Client: The target is the flagellar secretion chaperone FliS from Clostridia.

Target sequence: MNNSYRAYMQSQVMTAPKEKLVIMMYDGILRFARGAKEACLRNDIEEANRNLIKAQSIVGELMGSLNFEAGDIAKSLFLLYDYMHRRLIEANVKKDPEIIEEVCGMAAELKEAWQQSLKALKEAPTEADAGG

Starting nanobody: QVQLVESGGGLVQVGGSLRLSCVVSGSPKFLLQMGWYRQAPGKRREMVADIFFTGSTNYAGSVKGRFTISRDNAKKTSYLQMNNVKPEDTGVYYCRLLNPQEYWGQGTQVTVSS

Here is the predicted structure of the unmutated complex.
Amino acid sequence: MNNSYRAYMQSQVMTAPKEKLVIMMYDGILRFARGAKEACLRNDIEEANRNLIKAQSIVGELMGSLNFEAGDIAKSLFLLYDYMHRRLIEANVKKDPEIIEEVCGMAAELKEAWQQSLKALKEAPTEADAGG
Amino acid sequence: QVQLVESGGGLVQVGGSLRLSCVVSGSPKFLLQMGWYRQAPGKRREMVADIFFTGSTNYAGSVKGRFTISRDNAKKTSYLQMNNVKPEDTGVYYCRLLNPQEYWGQGTQVTVSS
């Protein structure tokens, strides 16, 4: 795990694992975006709108939770979340399932990256990460 | 295992042009942010250019208007077109991928001769 990623993870102040919350938020984006895609394909405009608004809200929460003192990883994530947010808005205006799938791909890759960081943390020696 | 391989470095005369390439291999299907950094002897590594997967770009002030970063998402490749090069552009150029993990290439030497 690189320094930027570790610094972001360590800047989260909580007794419960904050990284599991982030994974749950990506899962929420995926669930609501996929629900919206299905709704678009069956022309259920109200359901598509409702699900896309929920997905947008989760992305907004991710943007708002970034700690920019953690380095340029936070800036890069902000740019990605801002893009995902704008694409979800456009998907809702156009009811375009291809735009929804684009955002799903991004969320899935981010989830995988965070999950691998969690595995690395559980398998590392208890002191070595910080002291290296 | 993600690998970044730079190519295109070498000797170029002042005012000339050179094109650097960086190919990303390995597991990521999606490349969030690619960039080029450089390090001159005795100096810190500095950002030259960044390109986001949407095509949005940022440049260091010292290269703006002379260098152009671009990317080919299908080939997982970024390019740095260096025009009107100056002696100050001499250094080792490193490809960077931020995805969100950070990856670096081995670097390619660019030498600007007068």
């Amino acid at each position: 795990m690189n320094n930027s990623y570790r610094a972001y993870m360590q800047s989260q102040v909580m007794t419960a694992p904050k990284e599991k919350l982030v994974i749950m938020m990506y899962d929420g984006i995926l669930r609501f975006a996929r629900g919206a895609k299905e709704a678009c394909l069956r022309n259920d405009i109200e359901e598509a709108n409702r699900n896309l608004i929920k997905a947008q809200s989760i992305v907004g929460e991710l943007m708002g939770s970034l700690n920019f003192e953690a380095g340029d990883i936070a800036k890069s994530l902000f740019l990605l979340y801002d893009y995902m947010h704008r694409r979800l808005i456009e998907a809702n205006v156009k009811k375009d399932p291809e735009i929804i799938e684009e955002v799903c791909g991004m969320a899935a890759e981010l989830k995988e990256a965070w999950q691998q960081s969690l595995k690395a943390l559980k398998e590392a020696p208890t002191e070595a990460d910080a002291g290296g | 295992q993600v690998q970044l391989v730079e190519s295109g470095g070498g000797l170029v005369q002042v005012g000339g042009s050179l094109r650097l390439s960086c190919v990303v291999s390995g597991s990521p299907k999606f490349l969030l942010q690619m960039g080029w950094y450089r390090q001159a002897p005795g100096k810190r590594r500095e950002m030259v250019a960044d390109i986001f997967f949407t095509g949005s770009t940022n440049y260091a002030g010292s290269v703006k208007g002379r260098f152009t970063i671009s990317r080919d998402n299908a080939k997982k490749t970024s390019y740095l077109q260096m025009n009107n090069v100056k002696p100050e552009d001499t250094g080792v150029y490193y490809c960077r991928l931020l995805n969100p993990q950070e990856y670096w290439g081995q670097g390619t030497q660019v030498t600007v001769s007068s």

Consultant: Every structure and binding outcome here is a computer prediction, not a measurement.

Client: Numbering sequentially along each chain, what does T to V at position 54 of the nanobody do?

Consultant: The mutant scores above the starting design and becomes the baseline. The model cannot place the original reliably, whereas V54, in CDR2, now rests against the target's Y83. Trading a hydroxyl for a methyl probably suits that aromatic neighbor.

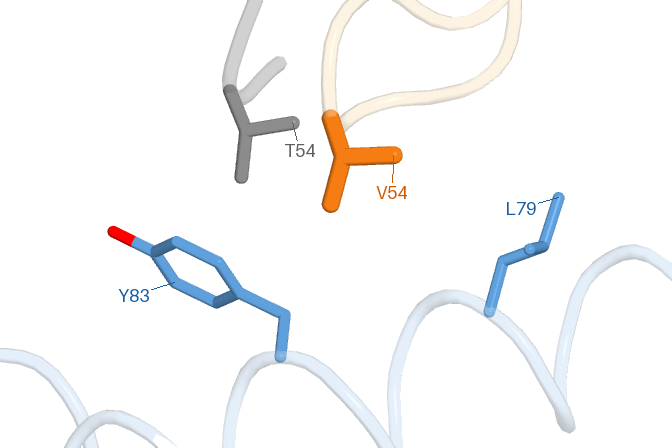
T to V at position 54, with the old side chain gray, the new one orange, and target residues L79 and Y83 blue. Here and below, any dashes link polar atoms that lie close in one sampled model; the text goes by what most predictions agree on, which may be fewer bonds.

Client: What about F to P at position 53 with R to P at position 96?

Consultant: That scores far below the baseline. F53 in CDR2 lies against the target's L80 and M106, and R96 in CDR3 forms a salt bridge with its D72. With the prolines, no reliable binding arrangement emerges. Lost contacts or backbone strain at either site could be responsible.

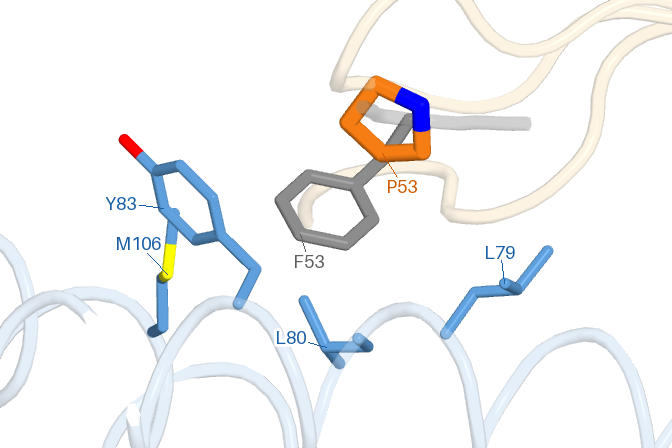
F to P at position 53, overlaid on the earlier design's pose, with target residues L79, L80, Y83 and M106.

Client: And N to E at position 58?

Consultant: It is predicted to be helpful, and is kept. N58 in CDR2 only grazes the target's K75, while E58 lies against it and forms a salt bridge. Pairing opposite charges is the likely benefit.

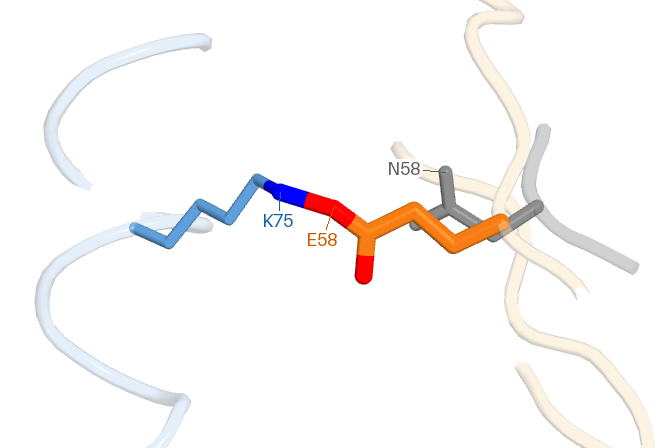
N to E at position 58, with the target's K75.

Client: How about K to A at position 29 with F to Y at position 53?

Consultant: By the model, this mutant is more likely to bind, so both carry forward. In CDR1, K29 contacts the target's E109, whereas A29 just brushes its Q116. Y53 retains the phenylalanine's contacts with target residues L80 and M106 but loses Y83. These contacts don't explain the gain, and neither mutation can be credited alone.

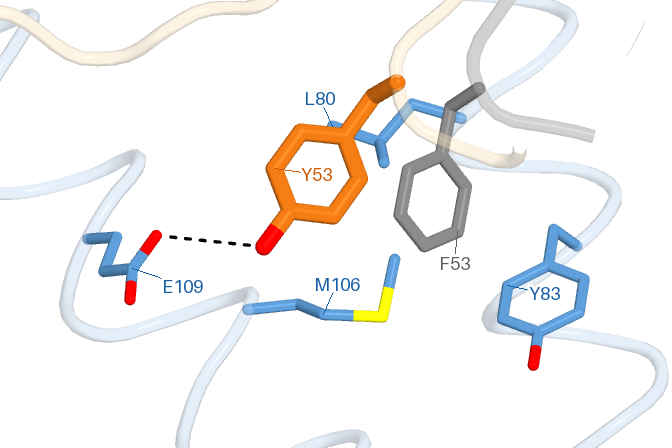
F to Y at position 53, with target residues L80, Y83, M106 and E109.

Client: What happens with P to F at position 100?

Consultant: It scores above the baseline and replaces it. P100 in CDR3 touches the target's A113 and W114, and F100 extends to L77 and L110 as well. The larger ring seems to fill a hydrophobic patch between helices. The binder's P28 also gains contact with the target's A113.

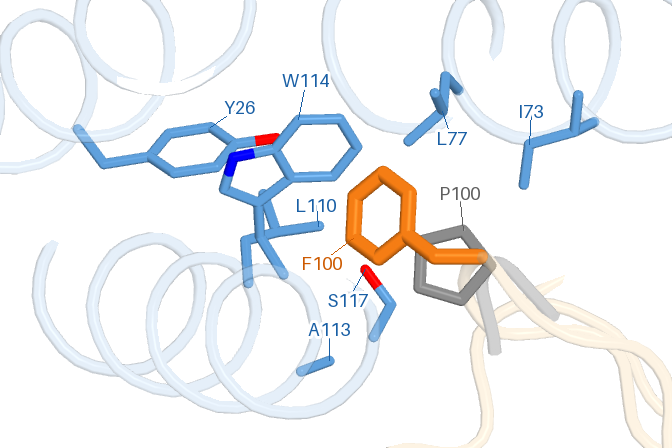
P to F at position 100, with target residues including L77, L110, A113 and W114.

Client: And F to L at position 52?

Consultant: That is predicted to be very harmful, so F52 stays. Its ring, in CDR2, spans the target's K75, S76 and L79, but leucine reaches only S76. The binder's L98 also loses the target's D72. A flat ring may cover this stretch of helix better than a branched side chain.

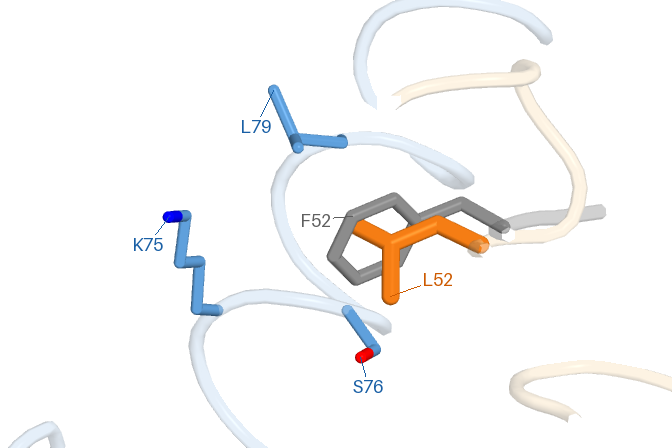
F to L at position 52, with target residues K75, S76 and L79.

Client: What does R to L at position 96 do?

Consultant: The mutant scores far below the baseline and is dropped. The salt bridge to the target's D72 disappears, and leucine finds no lasting contact in its place. As a lone mutation, it suggests that this charge pair is an important anchor.

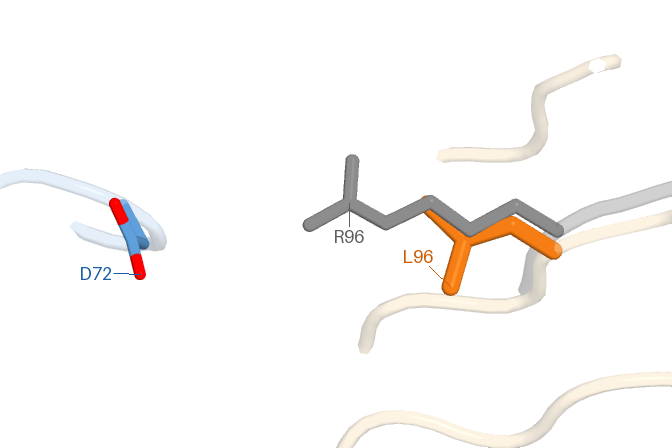
R to L at position 96, with the target's D72.

Client: How about F to I at position 30 with Y to L at position 53?

Consultant: The pair is predicted to be harmful and is not kept. Unlike F30, I30 in CDR1 misses the target's L80, though it retains E109 and L110. L53 holds the target's L80 but loses M106. Nearby, the binder's P28 leaves target residues A113 and Q116, while its A29 picks up E112 and A113. Thinner hydrophobic coverage at either mutated site may be the cost.

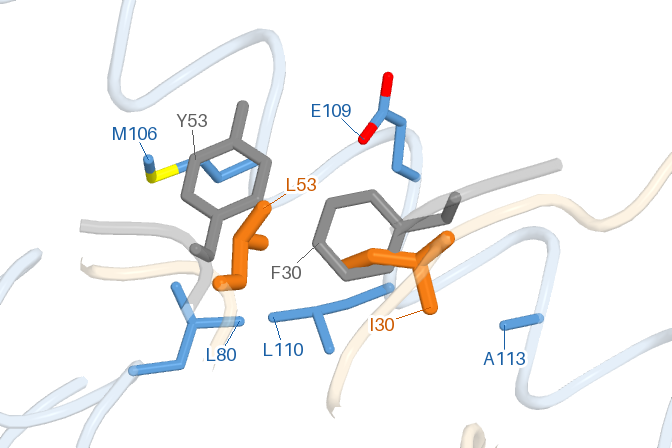
F to I at position 30 and Y to L at position 53, with target residues L80, M106, E109, L110 and A113.

Client: And P to V at position 28 with F to L at position 100?

Consultant: By the model, that is much less likely to bind, so the baseline stands. P28 in CDR1 sits against the target's A113 and Q116, while valine merely skims Q116. L100 exchanges the target's L110 for I73, and the binder's A29 gains the target's E112. Leucine may fill the patch less well, but the two effects can't be separated.

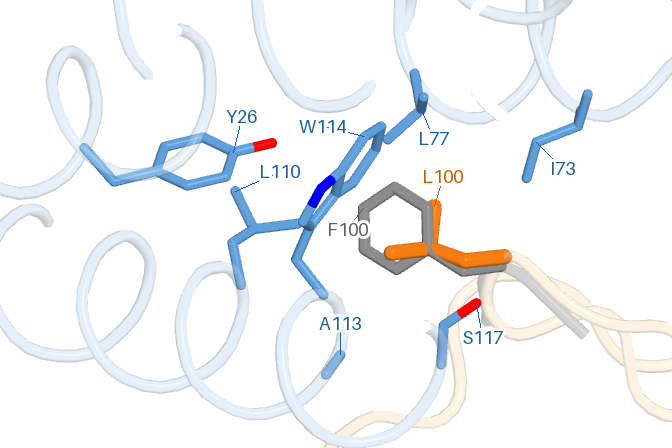
F to L at position 100, with target residues including I73, L77, L110 and W114.

Client: What about L to Y at position 32?

Consultant: It scores far below the baseline, and leucine stays. L32 in CDR1 nestles against the target's S76, L77 and L80, whereas tyrosine makes no stable contact. The binder's F30 loses target residues L80 and L110, and its P28 loses A113, although its L31 gains M106 and E109. Tyrosine is probably too bulky here and displaces the loop.

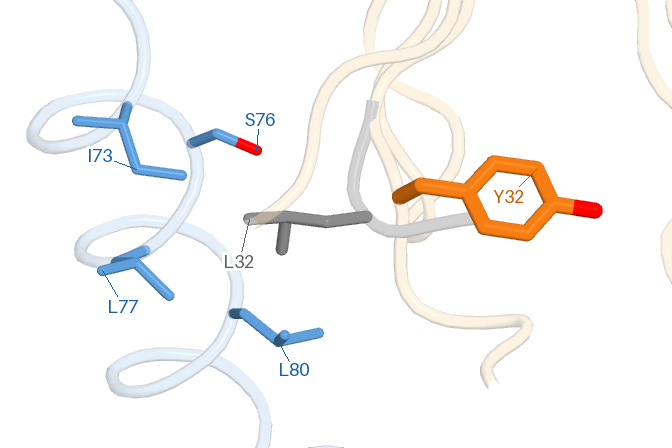
L to Y at position 32, with target residues I73, S76, L77 and L80.

Client: And F to I at position 30 with F to L at position 100?

Consultant: Together they are predicted to be very harmful, so both rings remain. I30 again misses the target's L80, L100 again trades its L110 for I73, and the binder's P28 loses the target's Q116. Both sites appear to prefer a broad ring, though neither mutation is seen alone.

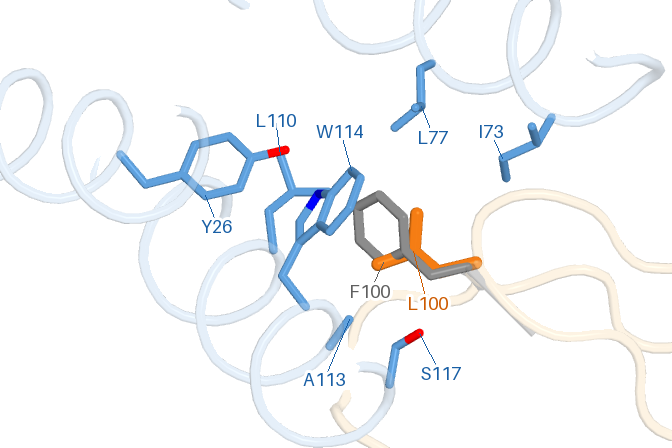
F to L at position 100, with target residues including I73, L110, A113 and W114.

Client: What comes of L to V at position 98 with F to R at position 100?

Consultant: This mutant scores far below the baseline and is set aside. V98 in CDR3 keeps leucine's contacts with the target's D72 and I73. R100 keeps the target's W114 but gives up L77, L110 and A113 for I73 and S117. Elsewhere, the binder's Y53 gains a hydrogen bond to the target's E109, while binder residues L32 and Q101 lose the target's L80 and S117, respectively. A charge in the hydrophobic patch is a plausible cause, though valine may contribute.

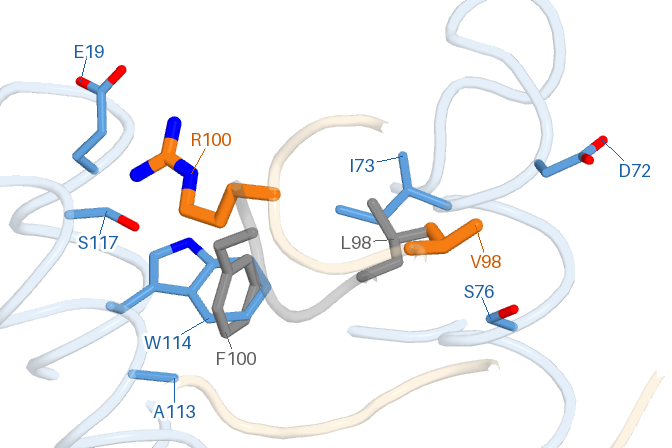
L to V at position 98 and F to R at position 100, with target residues including D72, I73, W114 and S117.

Client: How about Q to L at position 33 with F to H at position 52?

Consultant: The pair is predicted to be helpful and joins the baseline. Q33 in CDR1 hydrogen bonds to the target's S76, whereas L33 leans on its D72. H52 now supplies a hydrogen bond to S76 while preserving the ring's contacts with target residues K75, S76 and L79. That dual role may help, though the credit can't be divided. The gain comes despite the binder's D50 nearing the like-charged target D72, and its P28 losing the target's A113.

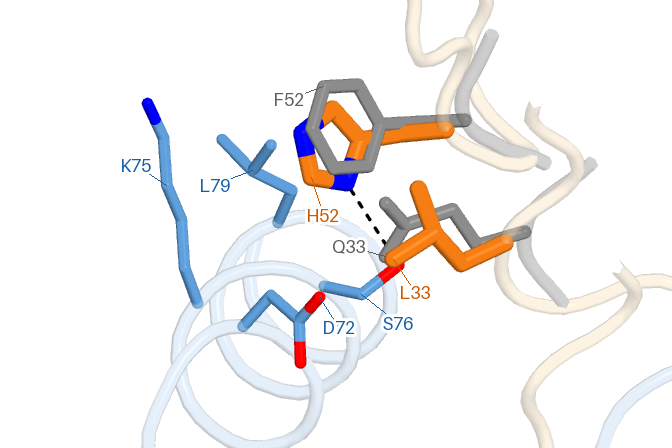
Q to L at position 33 and F to H at position 52, with target residues D72, K75, S76 and L79.

Client: And S to V at position 56?

Consultant: It is predicted to be harmless, scoring about level with the baseline, which keeps serine. In CDR2, V56 settles against the target's L79, which S56 hardly reaches, and the binder's P28 regains the target's A113. The added contact brings no evident benefit.

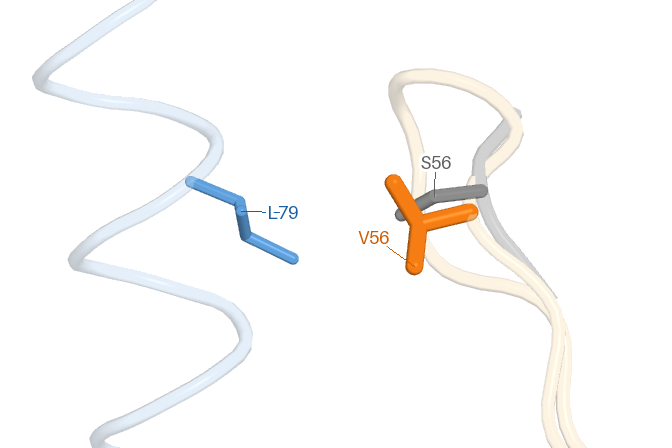
S to V at position 56, with the target's L79.

Client: What about P to G at position 28 with Y to L at position 53?

Consultant: This mutant scores above the baseline, and both mutations are kept. G28 only brushes the target's E112 and Q116, and L53 its L80 and M106, where the old residues sit closely. However, the binder's F30 gains the target's A113, and H52 gains the target's L80 and a hydrogen bond to the S76 backbone, while losing K75. The target's D72 loses contact with the binder's L33, but is also relieved of the nearby D50 charge. Perhaps a more flexible CDR1 or a smaller residue at 53 lets the neighbors settle better.

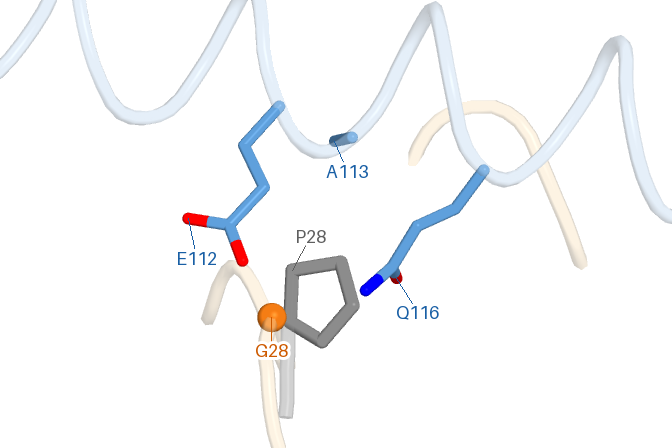
P to G at position 28, with target residues E112, A113 and Q116.

Client: Which design is best overall?

Consultant: That latest baseline, which scores far above the start and has a confidently predicted interface: QVQLVESGGGLVQVGGSLRLSCVVSGSGAFLLLMGWYRQAPGKRREMVADIHLVGSTEYAGSVKGRFTISRDNAKKTSYLQMNNVKPEDTGVYYCRLLNFQEYWGQGTQVTVSS

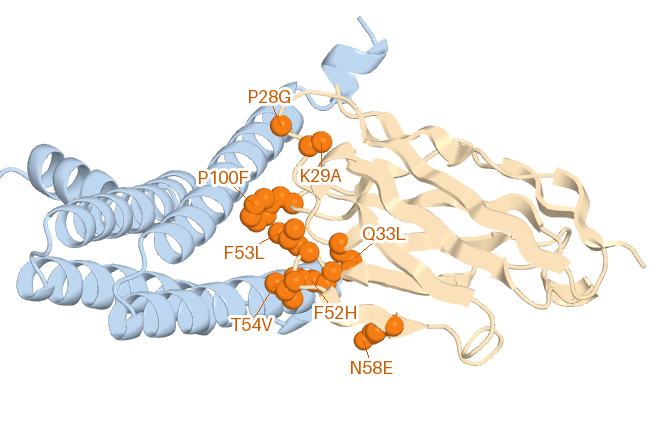
The final complex, with the target pale blue, the binder pale orange, and side chains that differ from the start as orange spheres.

Client: So what does this target want from a binder?

Consultant: The predictions favor hydrophobic coverage of its helices around L77, L80, L110, A113 and W114, using phenylalanines at binder positions 30 and 100 and leucine at 32. They also favor valine at 54 against the target's Y83, arginine at 96 paired with its D72, and a ring at 52, where histidine can hydrogen bond to its S76. Glutamate at 58 helps when introduced, though its salt bridge is not among the final contacts. The binder's L98 covers the target's D72 and I73, Q101 meets the target's S117, and S27 makes a backbone hydrogen bond to the target's Q116.

The predictions argue against tyrosine at 32 and leucine at 52 or 96. On the evidence of paired mutations, they also disfavor prolines at 53 and 96, isoleucine at 30, and leucine or arginine at 100.